The most distinctive residue of this site is an aspartate, an acidic side chain in an exposed loop otherwise lined mostly with prolines, alanines and bare backbone. The loop belongs to 2-C-methyl-D-erythritol 2,4-cyclodiphosphate synthase, an enzyme of the non-mevalonate route to isoprenoids. Throughout, the structures and the effects on binding are computed inferences, not laboratory observations.

Target sequence: MTNTRIGLGSDSHRFDAQRPLILGGVPIANADGLAGHSDADVLTHAIIDALLGAAALGDIGSHFPPDDPTWAGADSIDLLRRTVASLRERRYRVGNVDATVIAERPRLRPHVAAMRERLAQALEVPPDAVSVKASTAEGMGALGRGEGIHAQAIALIERLD
Starting binder sequence: DEDEEEFRRAVRFLRYFANNNKPKLAEDYVLEYYREWREENGLEDPEEAKEEFLRRLREKGREYFPDDERGEGKEAFRAAIRAVAARA

Backbone model:
Amino acid sequence: MTNTRIGLGSDSHRFDAQRPLILGGVPIANADGLAGHSDADVLTHAIIDALLGAAALGDIGSHFPPDDPTWAGADSIDLLRRTVASLRERRYRVGNVDATVIAERPRLRPHVAAMRERLAQALEVPPDAVSVKASTAEGMGALGRGEGIHAQAIALIERLD
Amino acid sequence: DEDEEEFRRAVRFLRYFANNNKPKLAEDYVLEYYREWREENGLEDPEEAKEEFLRRLREKGREYFPDDERGEGKEAFRAAIRAVAARA
């Protein structure tokens, strides 16, 4: 009997020094932000993608199109909350999330606890159900040249019944 | 000089949060910036550090919000100042 499902999500955004950096709902000072139509929270976007994938509901762009004015100004934590509500309507709940952020800059380790707390609140799980890890691309490729930030996430959801 | 550019960016980002109706994020941002700035500058007296940070932030705020400008950005900037004064 399999009442669990898994999903994988990913997202990338290039740096934009004219914007603040927000990851996992946490603003990070003294750092370049990311380009995009929303707050460009690449970590939260990857988690949304993973949740939608686990439920076979498509991707973030299908649910929150960048050209739709309904979502203009919405922060990515609000989009995550809406995604969790949509899963609950389909009788799923979030089990756990594991995410990795790949960035050459800034240092992310000091912010991981705050990211886990903000994400856990939106996911409606305890903080120990959310893992956030950071690494570099070791200087390789576009990420290694410091062109942007990439995030990957895996999510497990459970059928309520 | 390096601090001057960082304070200018901080004021720009406070205006960004205000223009997007995100006052909570503005407060979170400025408190995080204060914490990092104080740590990087090795300032041990919290009252002196807070006073110097606010002096620097207000100075750059005047560059970004001239007297003839009005709007939500200036109000959000003042709210950020109050958050540092009260909570830092």
């Amino acid at each position: 009997m399999t009442n669990t499902r898994i999903g994988l999500g990913s997202d990338s955004h290039r740096f934009d020094a004219q914007r603040p950096l927000i990851l996992g709902g946490v603003p990070i000072a003294n750092a370049d932000g990311l380009a995009g139509h929303s707050d460009a929270d690449v970590l939260t976007h990857a988690i949304i993608d993973a949740l939608l994938g686990a439920a076979a509901l498509g991707d973030i762009g299908s649910h929150f199109p960048p050209d739709d004015p309904t979502w203009a100004g919405a922060d990515s934590i609000d989009l995550l909350r809406r995604t969790v509500a949509s899963l609950r309507e389909r009788r799923y709940r979030v089990g756990n999330v594991d995410a990795t952020v790949i960035a050459e800059r800034p240092r992310l380790r000091p912010h991981v606890a705050a990211m886990r707390e903000r994400l856990a609140q939106a996911l409606e799980v305890p903080p120990d159900a959310v893992s956030v890890k950071a690494s570099t691309a070791e200087g390789m490729g576009a990420l290694g040249r410091g062109e942007g930030i990439h995030a990957q996430a895996i999510a497990l959801i459970e059928r309520l019944d | 000089d390096e601090d001057e550019e960082e304070f200018r960016r901080a004021v720009r980002f406070l205006r960004y949060f205000a223009n997007n109706n995100k006052p909570k994020l503005a407060e979170d941002y400025v408190l995080e910036y204060y914490r990092e700035w104080r740590e990087e500058n090795g300032l041990e007296d919290p009252e002196e550090a807070k006073e110097e940070f606010l002096r620097r932030l207000r100075e750059k705020g005047r560059e970004y919000f001239p007297d003839d400008e009005r709007g939500e950005g200036k109000e959000a900037f003042r709210a950020a100042i109050r958050a540092v004064a009260a909570r830092a």

The aspartate is D32 of the target. The starting binder, an 88-residue minibinder, met it with R9 on helix 1, which formed a salt bridge with D32 and an H-bond to the backbone of target A31. Further along helix 1, F13, Y16 and F17 covered target P20, with F13 also touching R19, Y16 H-bonding to R19 and F17 reaching I22. In the loop after that helix, K22 H-bonded to the backbone of target G73. On helix 2, L25, D28 and Y29 lay against target P27, and Y29 and Y33 against A29. This design was the first template.

The first mutant carried L25I/Y33S, both on helix 2, and its predicted binding was reduced. In the template, L25 covered target P27 and Y33 touched A29. The model gave no reliable placement for either new side chain, so their contacts cannot be described. Serine is much smaller than tyrosine and probably covered less of the loop, but the two mutations cannot be separated. The template stayed as it was.

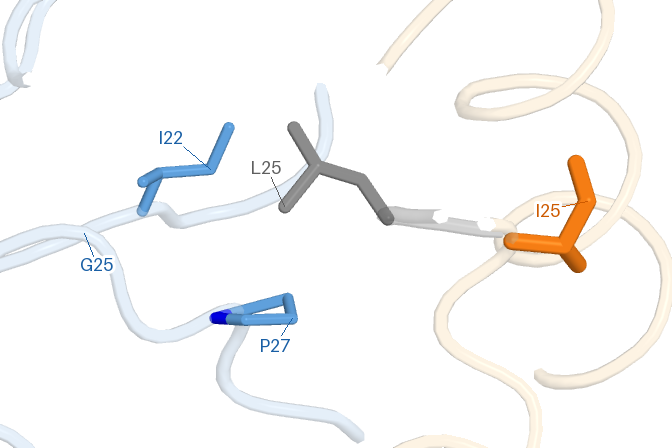
L25I, with the new side chain in orange, the old one in gray and target residues I22, G25 and P27 in blue, laid onto the earlier design's pose. Throughout, dashed lines are the polar contacts of just the one model drawn; the text goes by what most predictions agree on, which may be fewer bonds.

The Y29Q mutant also had reduced predicted binding. Y29, on helix 2, had rested on target P27 and A29, and the glutamine could not be placed with confidence. Glutamine is polar and has no aromatic ring, which likely suits a proline and an alanine less well. The template was kept.

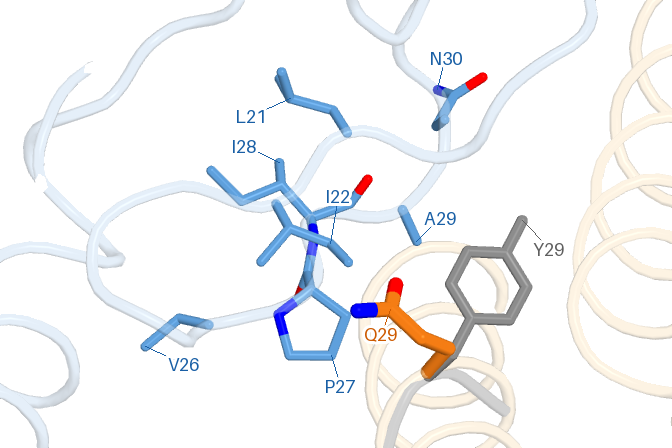
Y29Q near target residues P27, I28, A29 and N30, laid onto the earlier design's pose.

D28S changed another helix 2 residue that touched target P27, and the computed effect was again reduced binding. Serine is shorter than aspartate and uncharged, so it probably offered P27 less surface, though its position was too uncertain to confirm this. The template did not change.

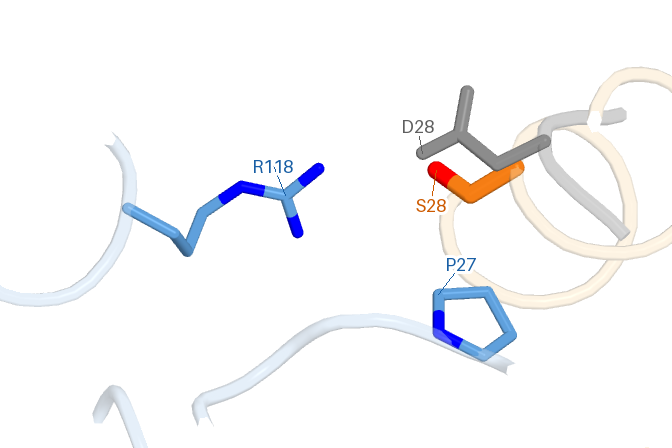
D28S with target residues P27 and R118.

D28E/R38K tested a different replacement at the same position, together with a swap of one basic residue for another further along helix 2. Predicted binding was improved. E28 kept the contact with target P27 and added a salt bridge with target R118, while binder R9 also came to rest on A31. Glutamate has the same charge as aspartate but is longer, which may be what let it engage the arginine. Neither R38 nor K38 had a steady target contact, so the contacts point to D28E, although the pair was never split. This mutant became the new template.

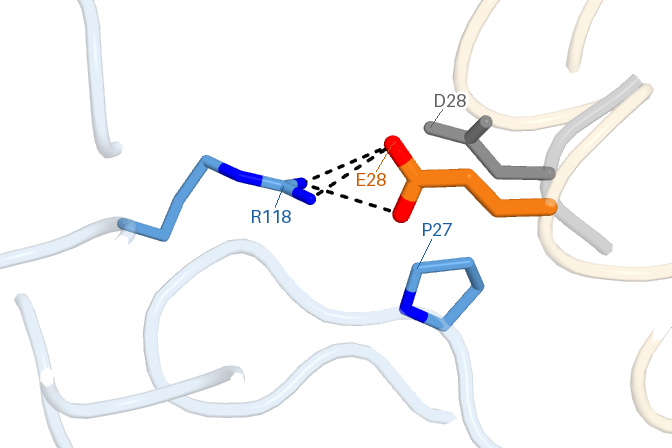
D28E with target residues P27 and R118.

L25F/E36F placed two aromatic rings on helix 2, and predicted binding was essentially unchanged. F25 still covered target P27 and gained I22. At the other position, E36 had made an H-bond to target N30, whereas F36 only packed against it. K22 picked up a salt bridge with target D39, and R9 lost its packing on A31. Gains and losses may simply have balanced. The mutant did not replace the template.

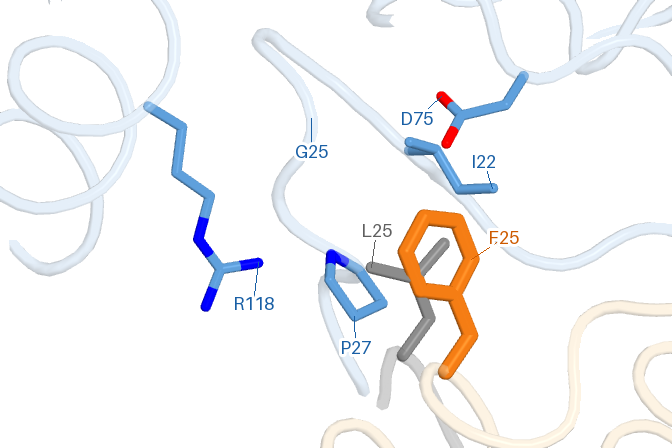
L25F with target residues I22, G25, P27, D75 and R118.

R9V/N20P altered both ends of the helix 1 region, and predicted binding was greatly reduced. R9 had held the salt bridge with target D32 as well as the H-bond to the backbone of A31; N20 had only grazed G73. Neither replacement was placed reliably. Valine has no charge to offer D32, a likely part of the loss, but the contribution of N20P remains unknown. The template was retained.

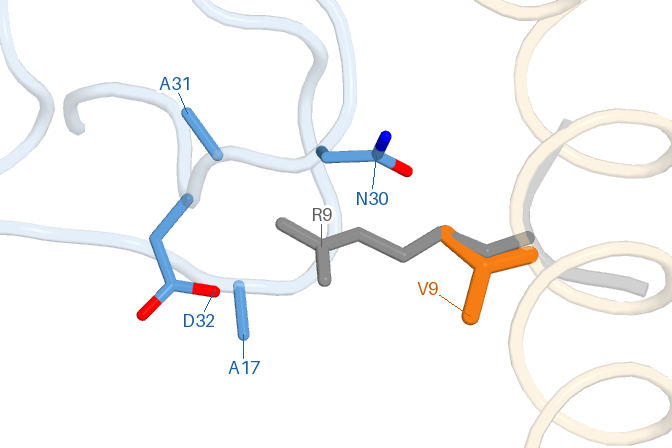
R9V with target residues A17, N30, A31 and D32, laid onto the earlier design's pose.

K22E reversed the charge of the loop lysine, and it too greatly reduced predicted binding. In the template, K22 lay against target D75. A glutamate there would set two negative charges near each other, so repulsion is a reasonable inference, even though the new side chain had no dependable position. The template carried on unaltered.

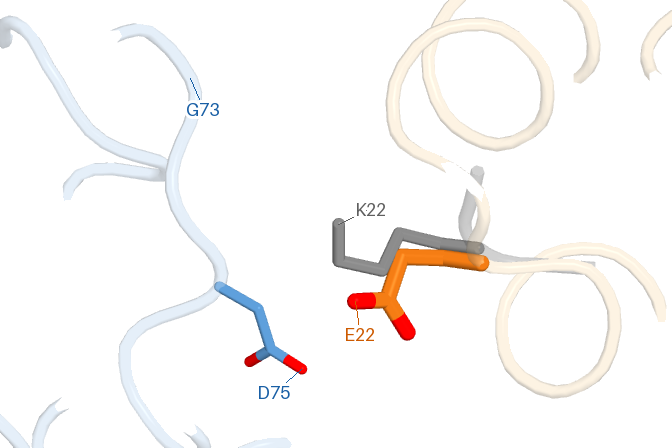
K22E with target residues G73 and D75.

R9E/R12N replaced two helix 1 arginines, and the predicted binding was greatly reduced. R9 was the partner of target D32, while R12 made only slight contact with A17 and Q18. Neither new residue was confidently positioned. Glutamate facing D32 would be expected to repel it, but R12N was changed at the same time and may have contributed. The template remained in place.

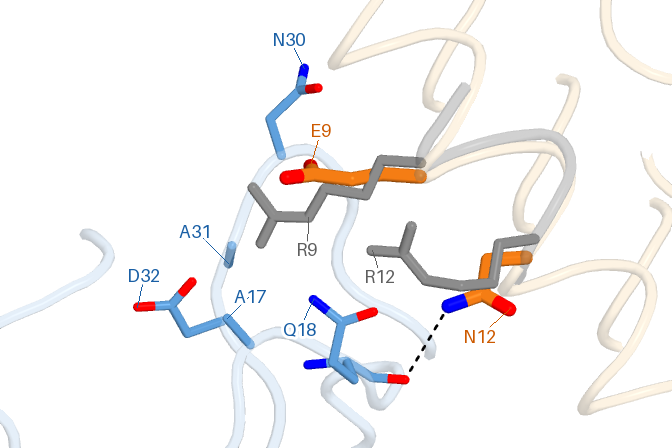
R9E/R12N with target residues A17, Q18, N30, A31 and D32.

E32N changed a helix 2 glutamate that had rested on target A29 and H111. Predicted binding was greatly improved by this single mutation. N32 formed an H-bond to the backbone of target P27, and K22 gained a salt bridge with D75. Asparagine is neutral yet still polar, which probably suits an uncharged stretch of backbone better than a glutamate does. The mutant became the template.

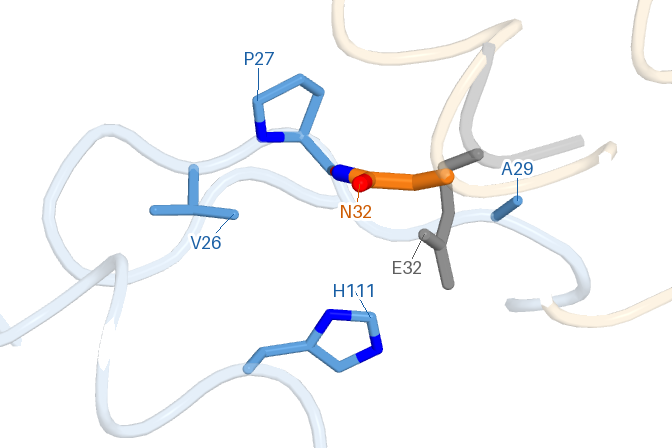
E32N with target residues V26, P27, A29 and H111.

F13W/Y33W enlarged one aromatic residue on each helix, and predicted binding was greatly reduced. W13 still covered target Q18, R19 and P20, and W33 still touched A29. The losses lay elsewhere: R9 gave up its H-bond to the backbone of A31, F17 its contact with I22, and K22 its H-bond to the backbone of G73. The bulk of tryptophan may have shifted the binder slightly, but which of the two was responsible cannot be told. The previous template stood.

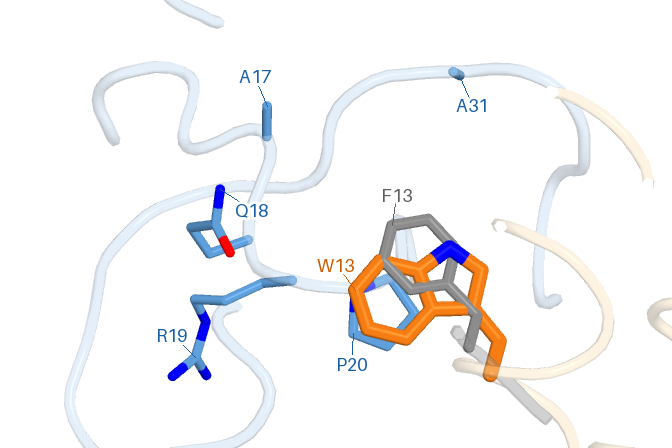
F13W with target residues A17, Q18, R19, P20 and A31.

F13N put a small polar residue at the same helix 1 position, and predicted binding was unchanged. N13 kept only target P20, losing Q18 and R19, while binder R12 newly packed against Q18. That new contact may have compensated in part. The template was not replaced.

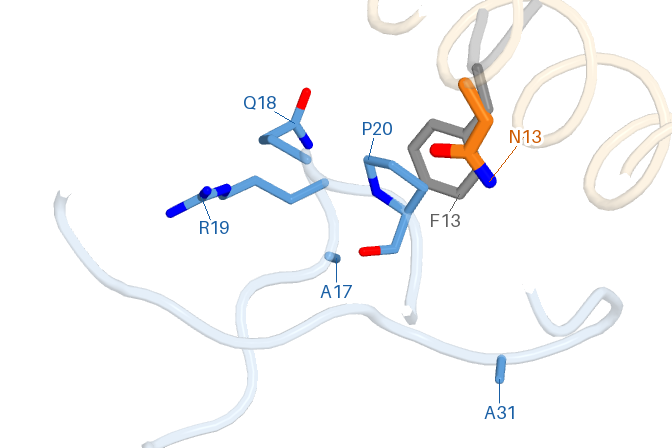
F13N with target residues A17, Q18, R19, P20 and A31.

E6N/E36A removed an acidic residue from each helix, and predicted binding was improved. E6 had packed against target N30 and H-bonded to its backbone; N6 kept only the packing. E36 had grazed A29 and N30, and A36 just grazed N30. R9 now packed against N30, R12 against Q18 and F13 against A17, but R9 lost its H-bond to the backbone of A31, Y29 its contact with I28 and Y33 its contact with A29. This mixed balance does not clearly explain the gain, nor can it be assigned to either mutation. The double mutant became the template.

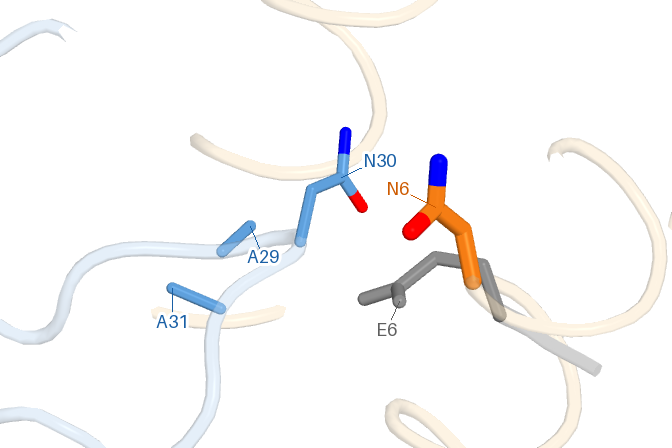
E6N with target residues A29, N30 and A31.

Y16L/K22Q gave greatly reduced predicted binding. Y16, on helix 1, had H-bonded to target R19 and packed against R19 and P20; L16 kept only P20. In the loop, K22 lost its salt bridge with D75, and Q22 merely grazed that residue. Leucine has no polar group and glutamine no charge, so both changes plausibly cost something, in unknown proportion. The template was unchanged.

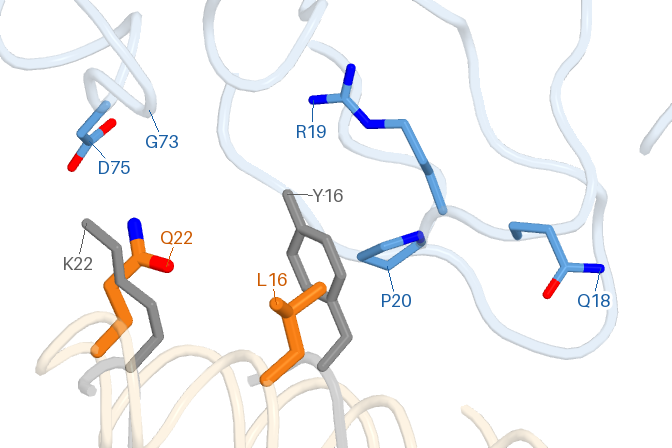
Y16L/K22Q with target residues Q18, R19, P20, G73 and D75.

With Y29I, predicted binding was greatly reduced although the local contacts looked sound. I29 still packed against target P27 and A29, and even added I28. However, R12 lost Q18, F13 lost A17 and K22 lost its salt bridge with D75. Isoleucine is greasy but not aromatic, so the missing ring may matter here. The template held.

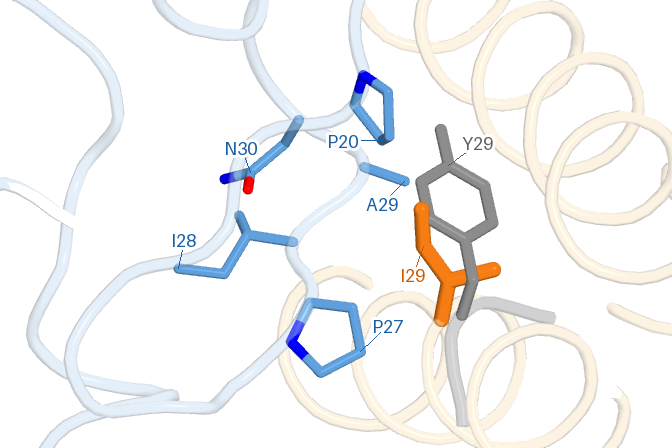
Y29I with target residues P20, P27, I28, A29 and N30.

R9H, a single mutation on helix 1, greatly reduced predicted binding. R9 had packed against target N30 and A31 and paired with D32, whereas H9 had no steady contact with the target. Histidine is shorter than arginine and usually mostly uncharged at neutral pH, making it a weaker partner for an aspartate. The template was again kept.

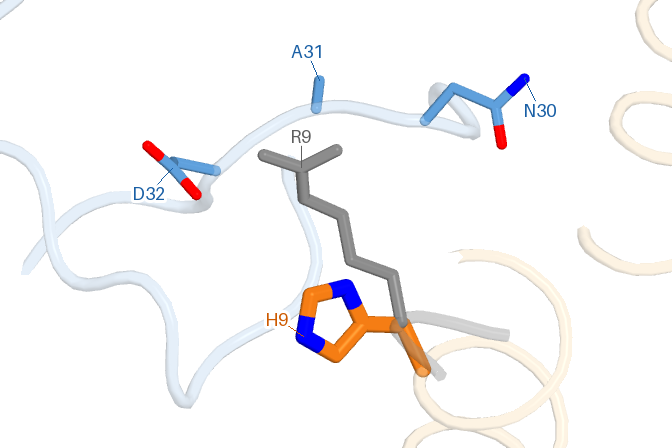
R9H with target residues N30, A31 and D32.

F17W/E40Y reduced predicted binding. On helix 1, W17 kept target P20 but exchanged I22 for P27. Y40, on helix 2, had no steady target contact, and neither had E40. F13 lost A17 and Y16 lost its H-bond to R19. Tryptophan may be too bulky for this spot, though E40Y cannot be excluded as a contributor. The template was not updated.

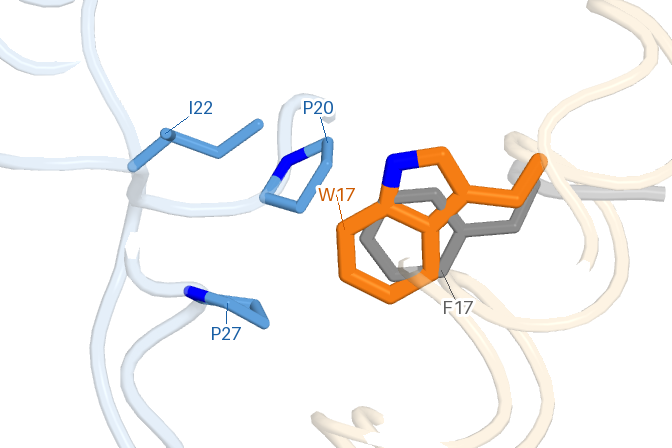
F17W with target residues P20, I22 and P27.

The overall best design was therefore the E6N/E36A mutant, which also carried D28E, E32N and R38K. Its predicted binding was greatly improved over the starting design.

Final binder sequence: DEDEENFRRAVRFLRYFANNNKPKLAEEYVLNYYRAWKEENGLEDPEEAKEEFLRRLREKGREYFPDDERGEGKEAFRAAIRAVAARA

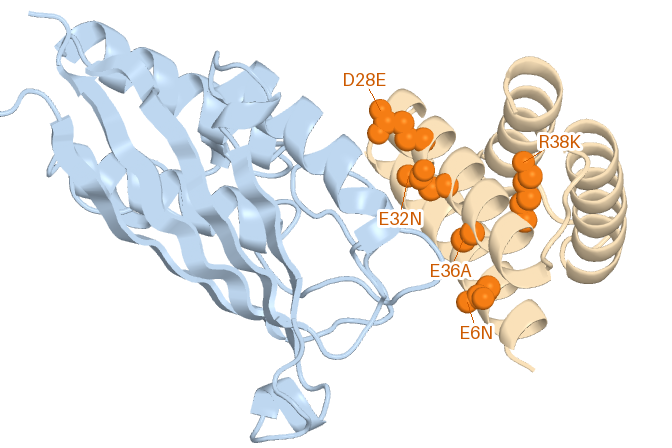
The whole final complex, with the target in pale blue, the binder in pale orange and the side chains that differ from the start as orange spheres.

What the predictions favor for this target is a binder that matches two acidic spots and covers the prolines between them. Position 9 wants an arginine for D32: valine, glutamate and histidine all fared far worse, and histidine did so alone. Position 22 wants a positive charge near D75; glutamate alone was strongly unfavorable, and glutamine was too, though alongside Y16L. At position 28, glutamate suits R118 and P27 better than serine or aspartate, with the small reservation that R38K came with it. At position 32, a neutral asparagine that can reach the backbone of P27 is clearly preferred to glutamate.

Position 29 favors tyrosine over both glutamine and isoleucine, consistent with an aromatic ring against P27 and A29. Position 25 accepts leucine and perhaps phenylalanine. Positions 16 and 17 appear best left as tyrosine and phenylalanine, but their replacements were tried only in pairs. Position 13 is more forgiving, since asparagine was tolerated; tryptophan there was tested only with Y33W. Losing the acids at positions 6 and 36 together was favorable for reasons the contacts leave open. The main things to avoid are acidic residues facing D32 or D75, and trading the tyrosine over P27 for a side chain without a ring.